Biochemist: The target is a cation efflux protein cytoplasmic domain-containing protein from Microbacterium, with this sequence: MSGSASKHDLDLIMDAVLGCSDVEKLISLKTFQIADDELLVAVKIALPAEKTVRDVADVIGEIDGQIRKTVPAARAIYIQPDIYRPSLDPEPSTDVFVLKSED

The starting nanobody is: EVQLVESGGGLVQPGGSLTLSCAASGFSIIDFLMAWYRQAPGKKRELVAGILEEVFPIYADSVKGRFTISRDNAKNSVYLQMNSLRAEDTAVYYCAALKAVTYDNRPGKTYWGQGTLVTVSS

Co-folded model of the target and the binder:
């Protein structure tokens, strides 16, 4: 019936990630329903470039632990750290077709 | 048309090996969690292995250390190397493609293959 994580689960995951003070930005959050009560959670986060490998490992462990604590269905959690680099290409415009009809 | 087509099943002796392949057509697998499920007679379909991108595999406990999932996004294909096969591995094996639910709220979608039979005869 429902083959996807609830919005409540997504909100809890987002709260767990953004609750870590070292996370500058949540770059992406994806969930996959792998069984009725089992999710695979994939998160990409931006961290300050100055963080050490140990700092990054600690941040990942903290986020993993919080996700598992608040979302029991999270069977597998993949956390990809990165540094945030704003895209050089503009966001694809969802654009705006403005039809101007003044006459 | 979307299709997943499995191949490589067959009859094998206990302790033997098989490689299953799954070729996707009609869509790109790049944004999907690719997975193998299996169903033995009278049992529920169960996850065997999944792989996100080319680097994040997951496995059922019953197959860890014996099975290896891999994918080749350029060939739009996914593979399951099965080693040290046991009678309890006998099942129809299905390739599946699972679409993520992201915060932009598209519902998840699962595509299924028709299955390939693996028989491990003692």
């Amino acid at each position: 019936m429902s083959g996807s994580a609830s919005k409540h689960d997504l909100d809890l995951i987002m709260d767990a990630v953004l609750g870590c003070s070292d996370v500058e930005k949540l770059i992406s959050l994806k969930t996959f329903q792998i069984a009725d009560d089992e999710l695979l959670v994939a998160v990409k986060i931006a961290l300050p470039a100055e963080k050490t490998v140990r700092d990054v490992a600690d941040v990942i462990g903290e986020i993993d632990g919080q996700i598992r604590k608040t979302v029991p269905a999270a069977r597998a959690i993949y956390i990809q750290p990165d540094i945030y680099r704003p895209s050089l290409d503009p966001e694809p415009s969802t654009d705006v077709f403005v039809l101007k009809s003044e006459d | 048309e979307v299709q997943l087509v499995e191949s490589g099943g067959g009859l094998v002796q206990p302790g033997g090996s098989l490689t299953l392949s799954c070729a996707a057509s009609g869509f790109s697998i790049i944004d999907f969690l690719m997975a193998w499920y299996r169903q033995a007679p009278g049992k529920k379909r169960e996850l065997v292995a999944g792989i996100l991108e080319e680097v994040f595999p997951i496995y059922a406990d019953s197959v860890k250390g014996r099975f290896t999932i891999s994918r080749d996004n350029a060939k739009n294909s996914v593979y399951l190397q099965m080693n040290s096969l046991r009678a309890e591995d006998t099942a129809v094996y299905y390739c599946a493609a699972l679409k993520a639910v992201t915060y932009d709220n598209r519902p998840g979608k699962t595509y299924w293959g028709q299955g390939t039979l693996v028989t491990v005869s003692s």

Structural biologist: None of these binders has been made or assayed, so every structure and binding outcome is a prediction.

Biochemist: Numbering sequentially along each chain, the first candidate has Leu33Trp in CDR1 and Ala100His in CDR3. Leu33 rests against target Phe32 and Leu40, and Ala100 against target Lys30 and Phe32. Would the pair likely compromise the binder's hold?

Structural biologist: Yes, likely severely. No reliable bound arrangement emerges. Both larger side chains may crowd target Phe32, though their effects can't be separated. The starting design remains our template, the best so far and the basis for the next candidate.

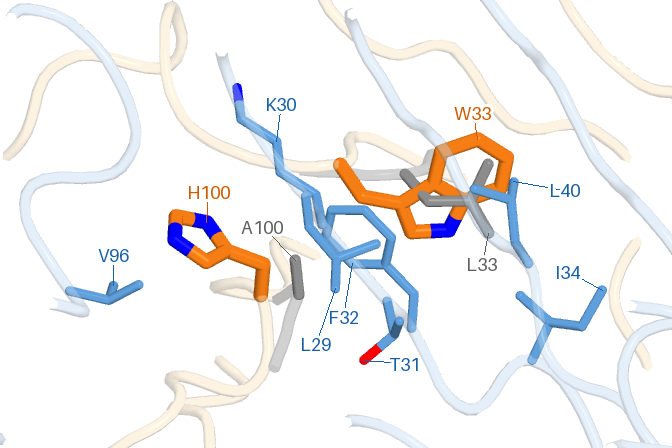
Leu33Trp and Ala100His, with old side chains in gray, new ones in orange, and target residues including Lys30, Phe32 and Leu40 in blue. These views use one predicted model apiece and draw its polar contacts as dashes; the discussion ignores those that don't recur across predictions.

Biochemist: Binder Leu98, in CDR3, contacts target Ile34. Does Leu98Phe leave affinity intact?

Structural biologist: No, predicted affinity drops sharply, and the binder's placement becomes uncertain. A rigid aromatic ring may fit poorly against this target strand.

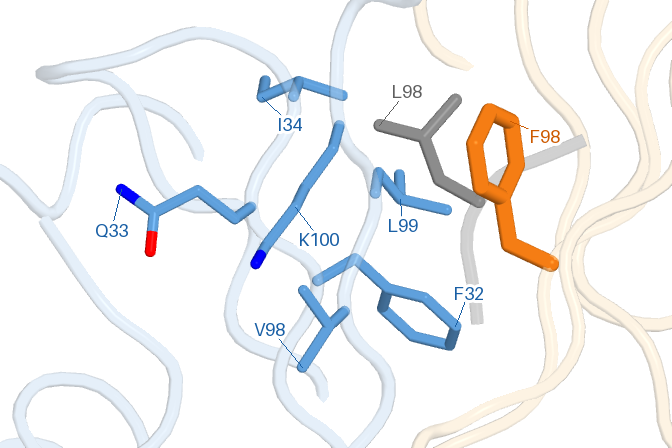
Leu98Phe beside target Phe32, Gln33 and Ile34.

Biochemist: Next, Leu33Trp comes with Phe56Val in CDR2, where Phe56 lies against target Leu40, Ile77 and Tyr78. Characterise the binding outcome.

Structural biologist: Greatly impaired binding is predicted, with no dependable docking. Tryptophan could overfill the space by target Phe32 and Leu40, while valine offers less nonpolar surface than phenylalanine. Either or both could be responsible.

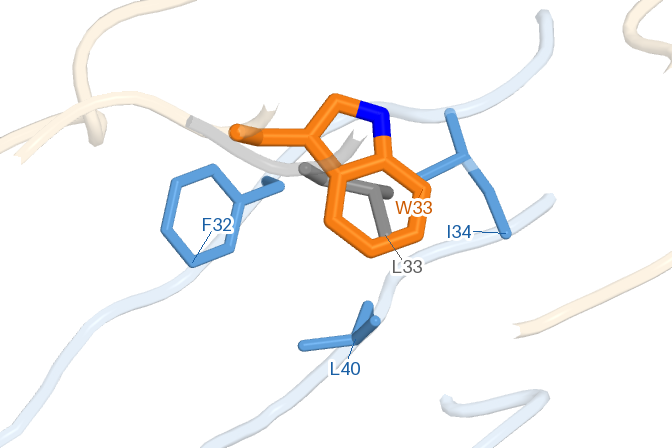
Leu33Trp with target Phe32, Ile34 and Leu40.

Biochemist: Would Ala100Leu alone, enlarging the methyl group beside target Lys30 and Phe32, likely weaken the hold?

Structural biologist: Yes, probably by a lot. The binder finds no convincing position. Since leucine is also nonpolar, I infer that the trouble is its size.

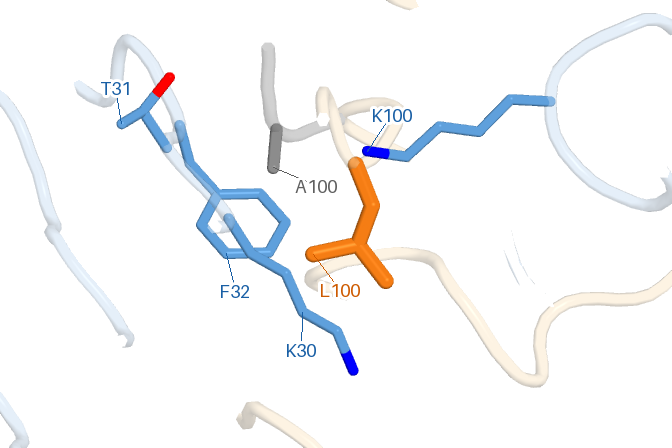
Ala100Leu near target Lys30, Thr31 and Phe32.

Biochemist: Leu33Tyr with Phe56Met changes two binder residues that both touch target Leu40. Does affinity survive?

Structural biologist: No, computed affinity falls steeply, and the complex is too uncertain to assign contacts. Tyrosine adds bulk and methionine trades a flat ring for a flexible chain, but this pair doesn't tell us which matters.

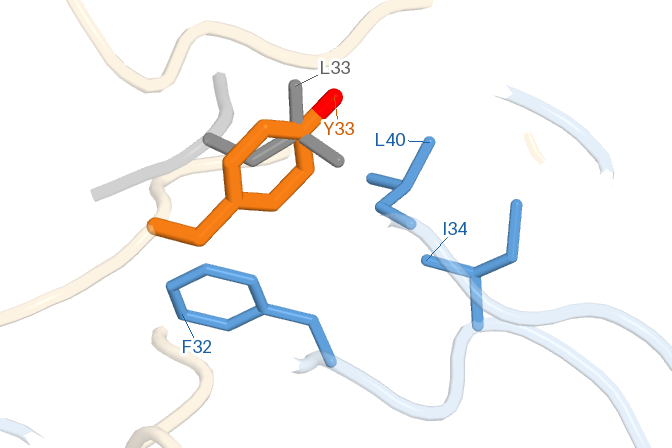
Leu33Tyr with target Phe32, Ile34 and Leu40.

Biochemist: Characterise the outcome of Leu98Glu, which replaces the leucine against target Ile34.

Structural biologist: Binding is predicted to be much weaker, without a well-defined complex. A carboxylate beside that hydrophobic side chain would probably lose hydration with little compensation.

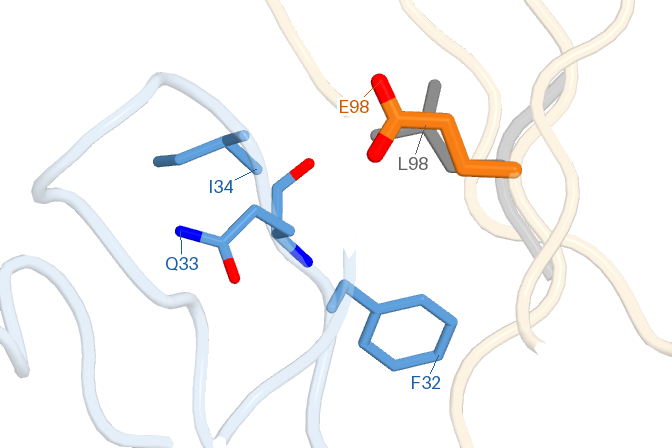
Leu98Glu, laid onto the earlier design's pose, with target Phe32, Gln33 and Ile34.

Biochemist: Would Leu33Tyr by itself, at the contact with target Phe32 and Leu40, likely compromise the hold?

Structural biologist: Yes, likely badly, and again no trustworthy placement appears. So tyrosine is damaging even without Phe56Met. Every candidate with an aromatic residue at binder position 33 fares poorly, suggesting a space suited to leucine's size.

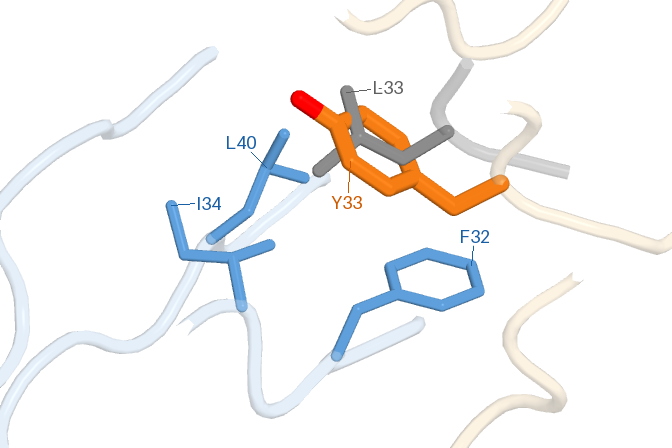
Leu33Tyr alongside target Phe32, Ile34 and Leu40.

Biochemist: In CDR2, Ile58 touches target Leu40. In CDR3, Tyr103 lies on Leu10 and Met14 of the target helix and hydrogen-bonds to its Asp11. Do Ile58Phe and Tyr103Thr together leave affinity intact?

Structural biologist: No, expected affinity drops. Phe58 meets target Ile34 and Leu40, while Thr103 meets target Leu29. The binder shifts, and its Phe56 loses target Leu40 and Ile77. Giving up the helix contacts is a plausible cost, though neither substitution is isolated.

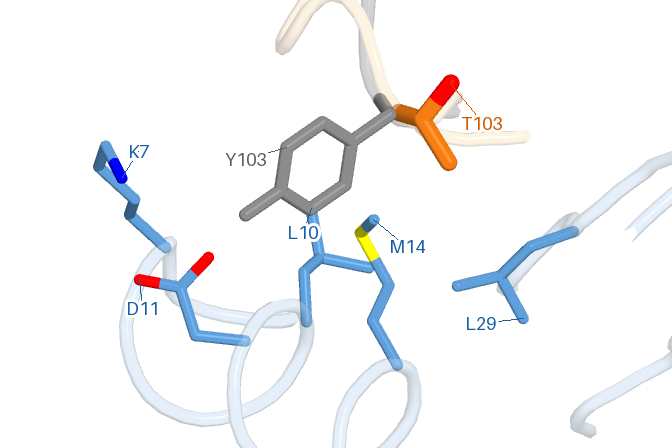
Tyr103Thr with target Leu10, Asp11, Met14 and Leu29.

Biochemist: Now take Leu98Ile with Arg106Leu, both in CDR3. Leu98 touches target Ile34, and Arg106 has no consistent partner on the target. Characterise the outcome.

Structural biologist: Greatly improved binding is predicted, and this becomes the template. Ile98 reaches both target Phe32 and Ile34, and Leu106 rests on target Ser6. Binder Tyr103 gains hydrogen bonds to the backbone of target Leu10 and Asp11, although binder Phe56 loses target Ile77. Isoleucine's branching may suit the strand, and leucine may help seat the loop against the helix, but the credit belongs to the pair.

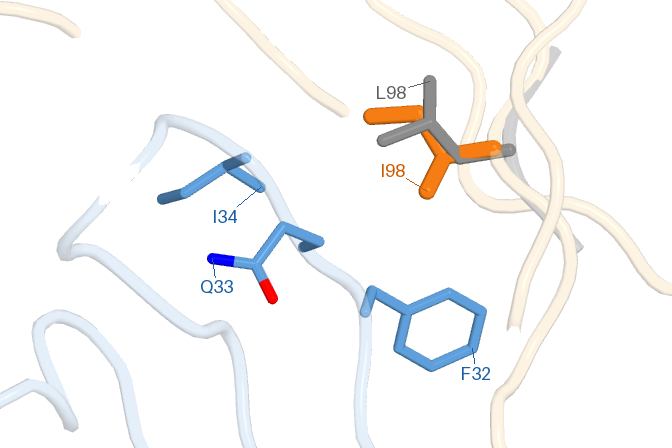
Leu98Ile beside target Phe32, Gln33 and Ile34.

Biochemist: In this template, Ile98 spans target Phe32 and Ile34. Would Ile98Phe likely loosen the hold?

Structural biologist: Yes, likely a great deal. The ring only grazes target Phe32 and Gln33, and binder Ile58 loses target Leu40. Phenylalanine does poorly here in both templates, so shape seems to matter alongside hydrophobicity.

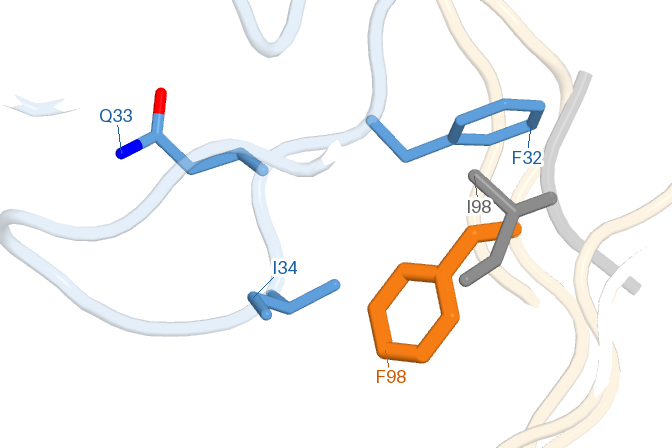
Ile98Phe beside target Phe32, Gln33 and Ile34.

Biochemist: Leu52, in the template's CDR2, contacts target Phe32 and Tyr78. Does Leu52Gly leave affinity intact?

Structural biologist: No, modelled affinity drops. Glycine makes no lasting contact. Binder Glu54 gains packing and a salt bridge with target Lys30, and binder Val55 meets target Tyr78, but these apparently don't make up for a leucine against the aromatic rings.

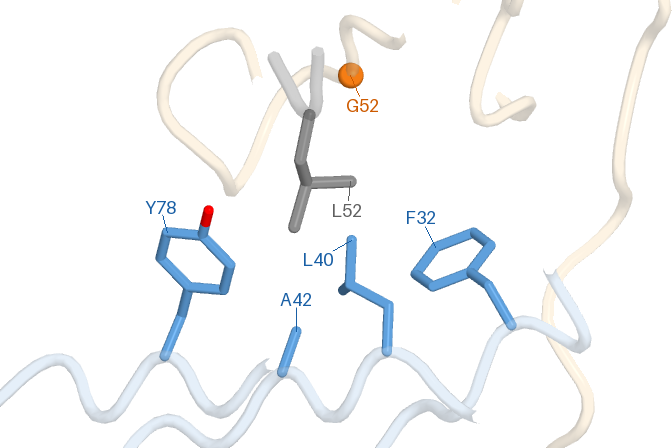
Leu52Gly with target Phe32, Leu40, Ala42 and Tyr78.

Biochemist: Binder Tyr103 covers target Leu10 and Met14, hydrogen-bonding to Asp11 and the helix backbone. Characterise the outcome of Tyr103Trp.

Structural biologist: Binding is predicted to be impaired. Tryptophan keeps the packing and a hydrogen bond to target Asp11, and also reaches target Leu29, but the bonds to the backbone of Leu10 and Asp11 disappear. That suggests tyrosine's well-placed hydroxyl is worth more than extra ring surface.

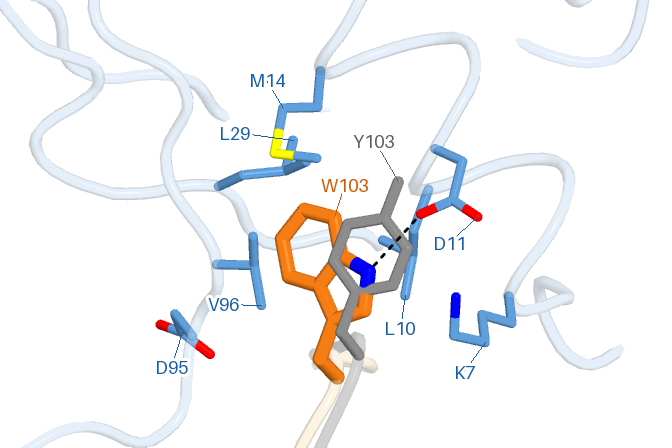
Tyr103Trp with target Leu10, Asp11, Met14 and Leu29.

Biochemist: Its CDR3 neighbour Thr102 leans on target Lys30. Would Thr102Asn likely compromise the hold?

Structural biologist: Yes, it likely would. Asparagine merely brushes target Leu10, and binder Tyr103 loses its hydrogen bond to that residue's backbone. The branched threonine may help position the tyrosine as well as making its own contact.

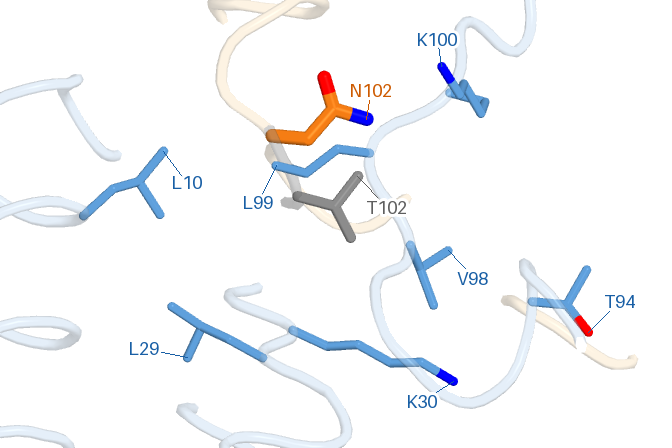
Thr102Asn near target Leu10, Leu29 and Lys30.

Biochemist: The template's Phe56 touches target Leu40 and Tyr78, and its Leu106 touches target Ser6. Is affinity preserved with Phe56Ile and Leu106Phe?

Structural biologist: No, predicted affinity falls. Ile56 hardly reaches target Tyr78, which binder Ile58 now contacts, while Phe106 stays against target Ser6. The thinner packing at position 56 may explain the loss, but I can't exclude a cost from Phe106.

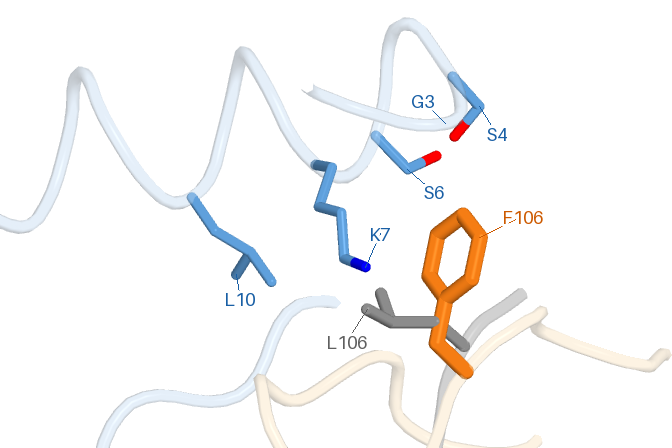
Leu106Phe near target Ser4, Ser6, Lys7 and Leu10.

Biochemist: Characterise Ala100Tyr with Gly108Trp in CDR3. Ala100 sits against target Lys30 and Phe32, whereas Gly108 has no regular contact with the target.

Structural biologist: Computed binding is severely impaired. Tyr100 keeps alanine's partners, Trp108 finds no stable one, and binder Thr102 loses target Lys30. Bulk at position 100 may disturb the loop, consistent with Ala100Leu, although replacing a flexible glycine could also contribute.

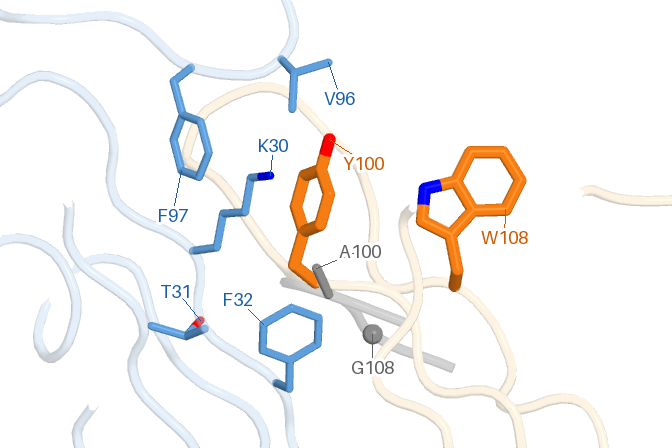
Ala100Tyr and Gly108Trp with target Lys30, Thr31 and Phe32.

Biochemist: Would Tyr103Asp, replacing the ring that engages target Leu10, Asp11 and Met14, likely weaken the hold?

Structural biologist: Yes, probably drastically. Aspartate makes only glancing contact with target Leu10. The binder shifts, its framework Leu47 meeting target Ile34 and its Thr102 leaving target Lys30. Aspartate probably can't replace the ring's reach or packing, and target Asp11 may repel its charge.

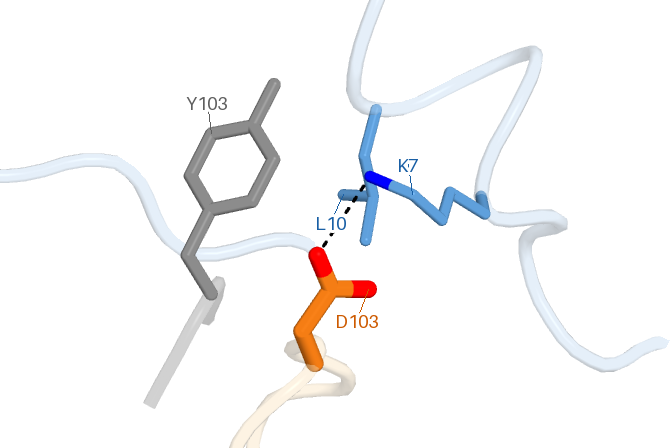
Tyr103Asp, with the old binder laid onto the new pose, near target Lys7 and Leu10.

Biochemist: Pro107, in CDR3, makes no sustained contact with the target. Does Pro107Glu leave affinity intact?

Structural biologist: Predicted affinity actually increases, so this substitution joins the template. Glutamate makes no sustained contact either, and the contacts don't explain the gain.

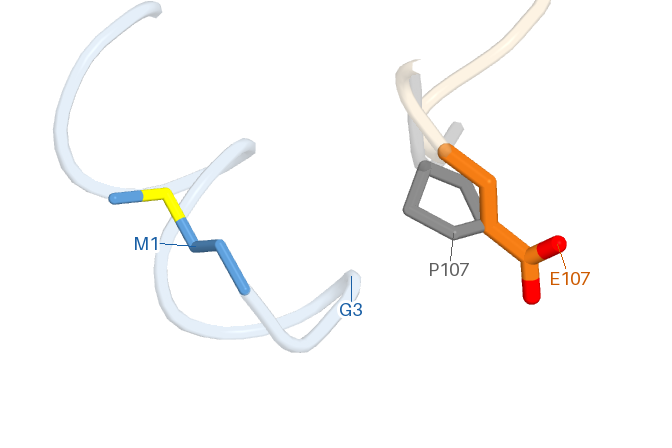
Pro107Glu with target Met1 and Gly3.

Biochemist: Which candidate is best overall?

Structural biologist: The one carrying Leu98Ile, Arg106Leu and Pro107Glu. Its interface is confidently modelled, and it is predicted to bind far better than the starting design. Its sequence is: EVQLVESGGGLVQPGGSLTLSCAASGFSIIDFLMAWYRQAPGKKRELVAGILEEVFPIYADSVKGRFTISRDNAKNSVYLQMNSLRAEDTAVYYCAAIKAVTYDNLEGKTYWGQGTLVTVSS

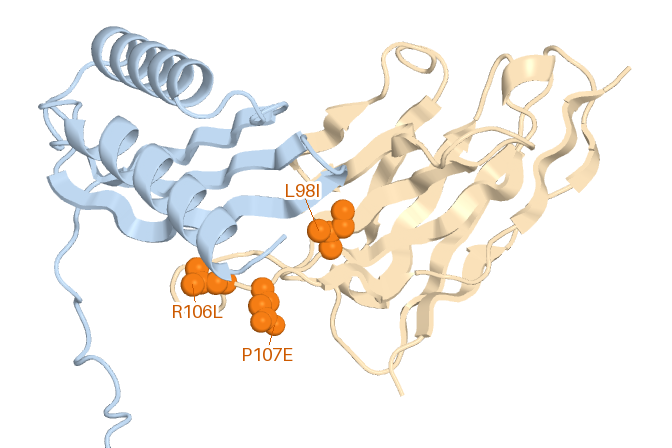
The whole final complex, with the target pale blue, the binder pale orange, and the side chains from Leu98Ile, Arg106Leu and Pro107Glu as orange spheres.

Biochemist: What does this target want from a binder?

Structural biologist: The predictions favor closely fitted nonpolar side chains over the target's strand surface, around Phe32, Ile34, Leu40 and Tyr78. On the binder, that means leucines at 33 and 52, isoleucine at 98 and a small alanine at 100. Binder Phe56 and Ile58 complete the patch, though they are only varied alongside other positions. Binder Tyr37 hydrogen-bonds to the backbone of target Ile34, and binder Val101 pairs backbone to backbone with target Thr31, but no candidate probes either.

At the target helix, the predictions favor binder Tyr103, whose ring and hydroxyl engage target Leu10, Asp11 and Met14, with binder Thr102 beside it on target Lys30. The best design also sets Leu106 against target Lys7, with a backbone hydrogen bond to target Ser6, and carries Glu107, whose benefit is unexplained.

They disfavor aromatic rings at binder positions 33 and 98, a negative charge at 98 or 103, added bulk at 100, and removing the side chain at 52. Even the modest changes Thr102Asn and Tyr103Trp cost predicted affinity, so preserving shape and hydrogen-bond geometry appears more useful here than adding surface.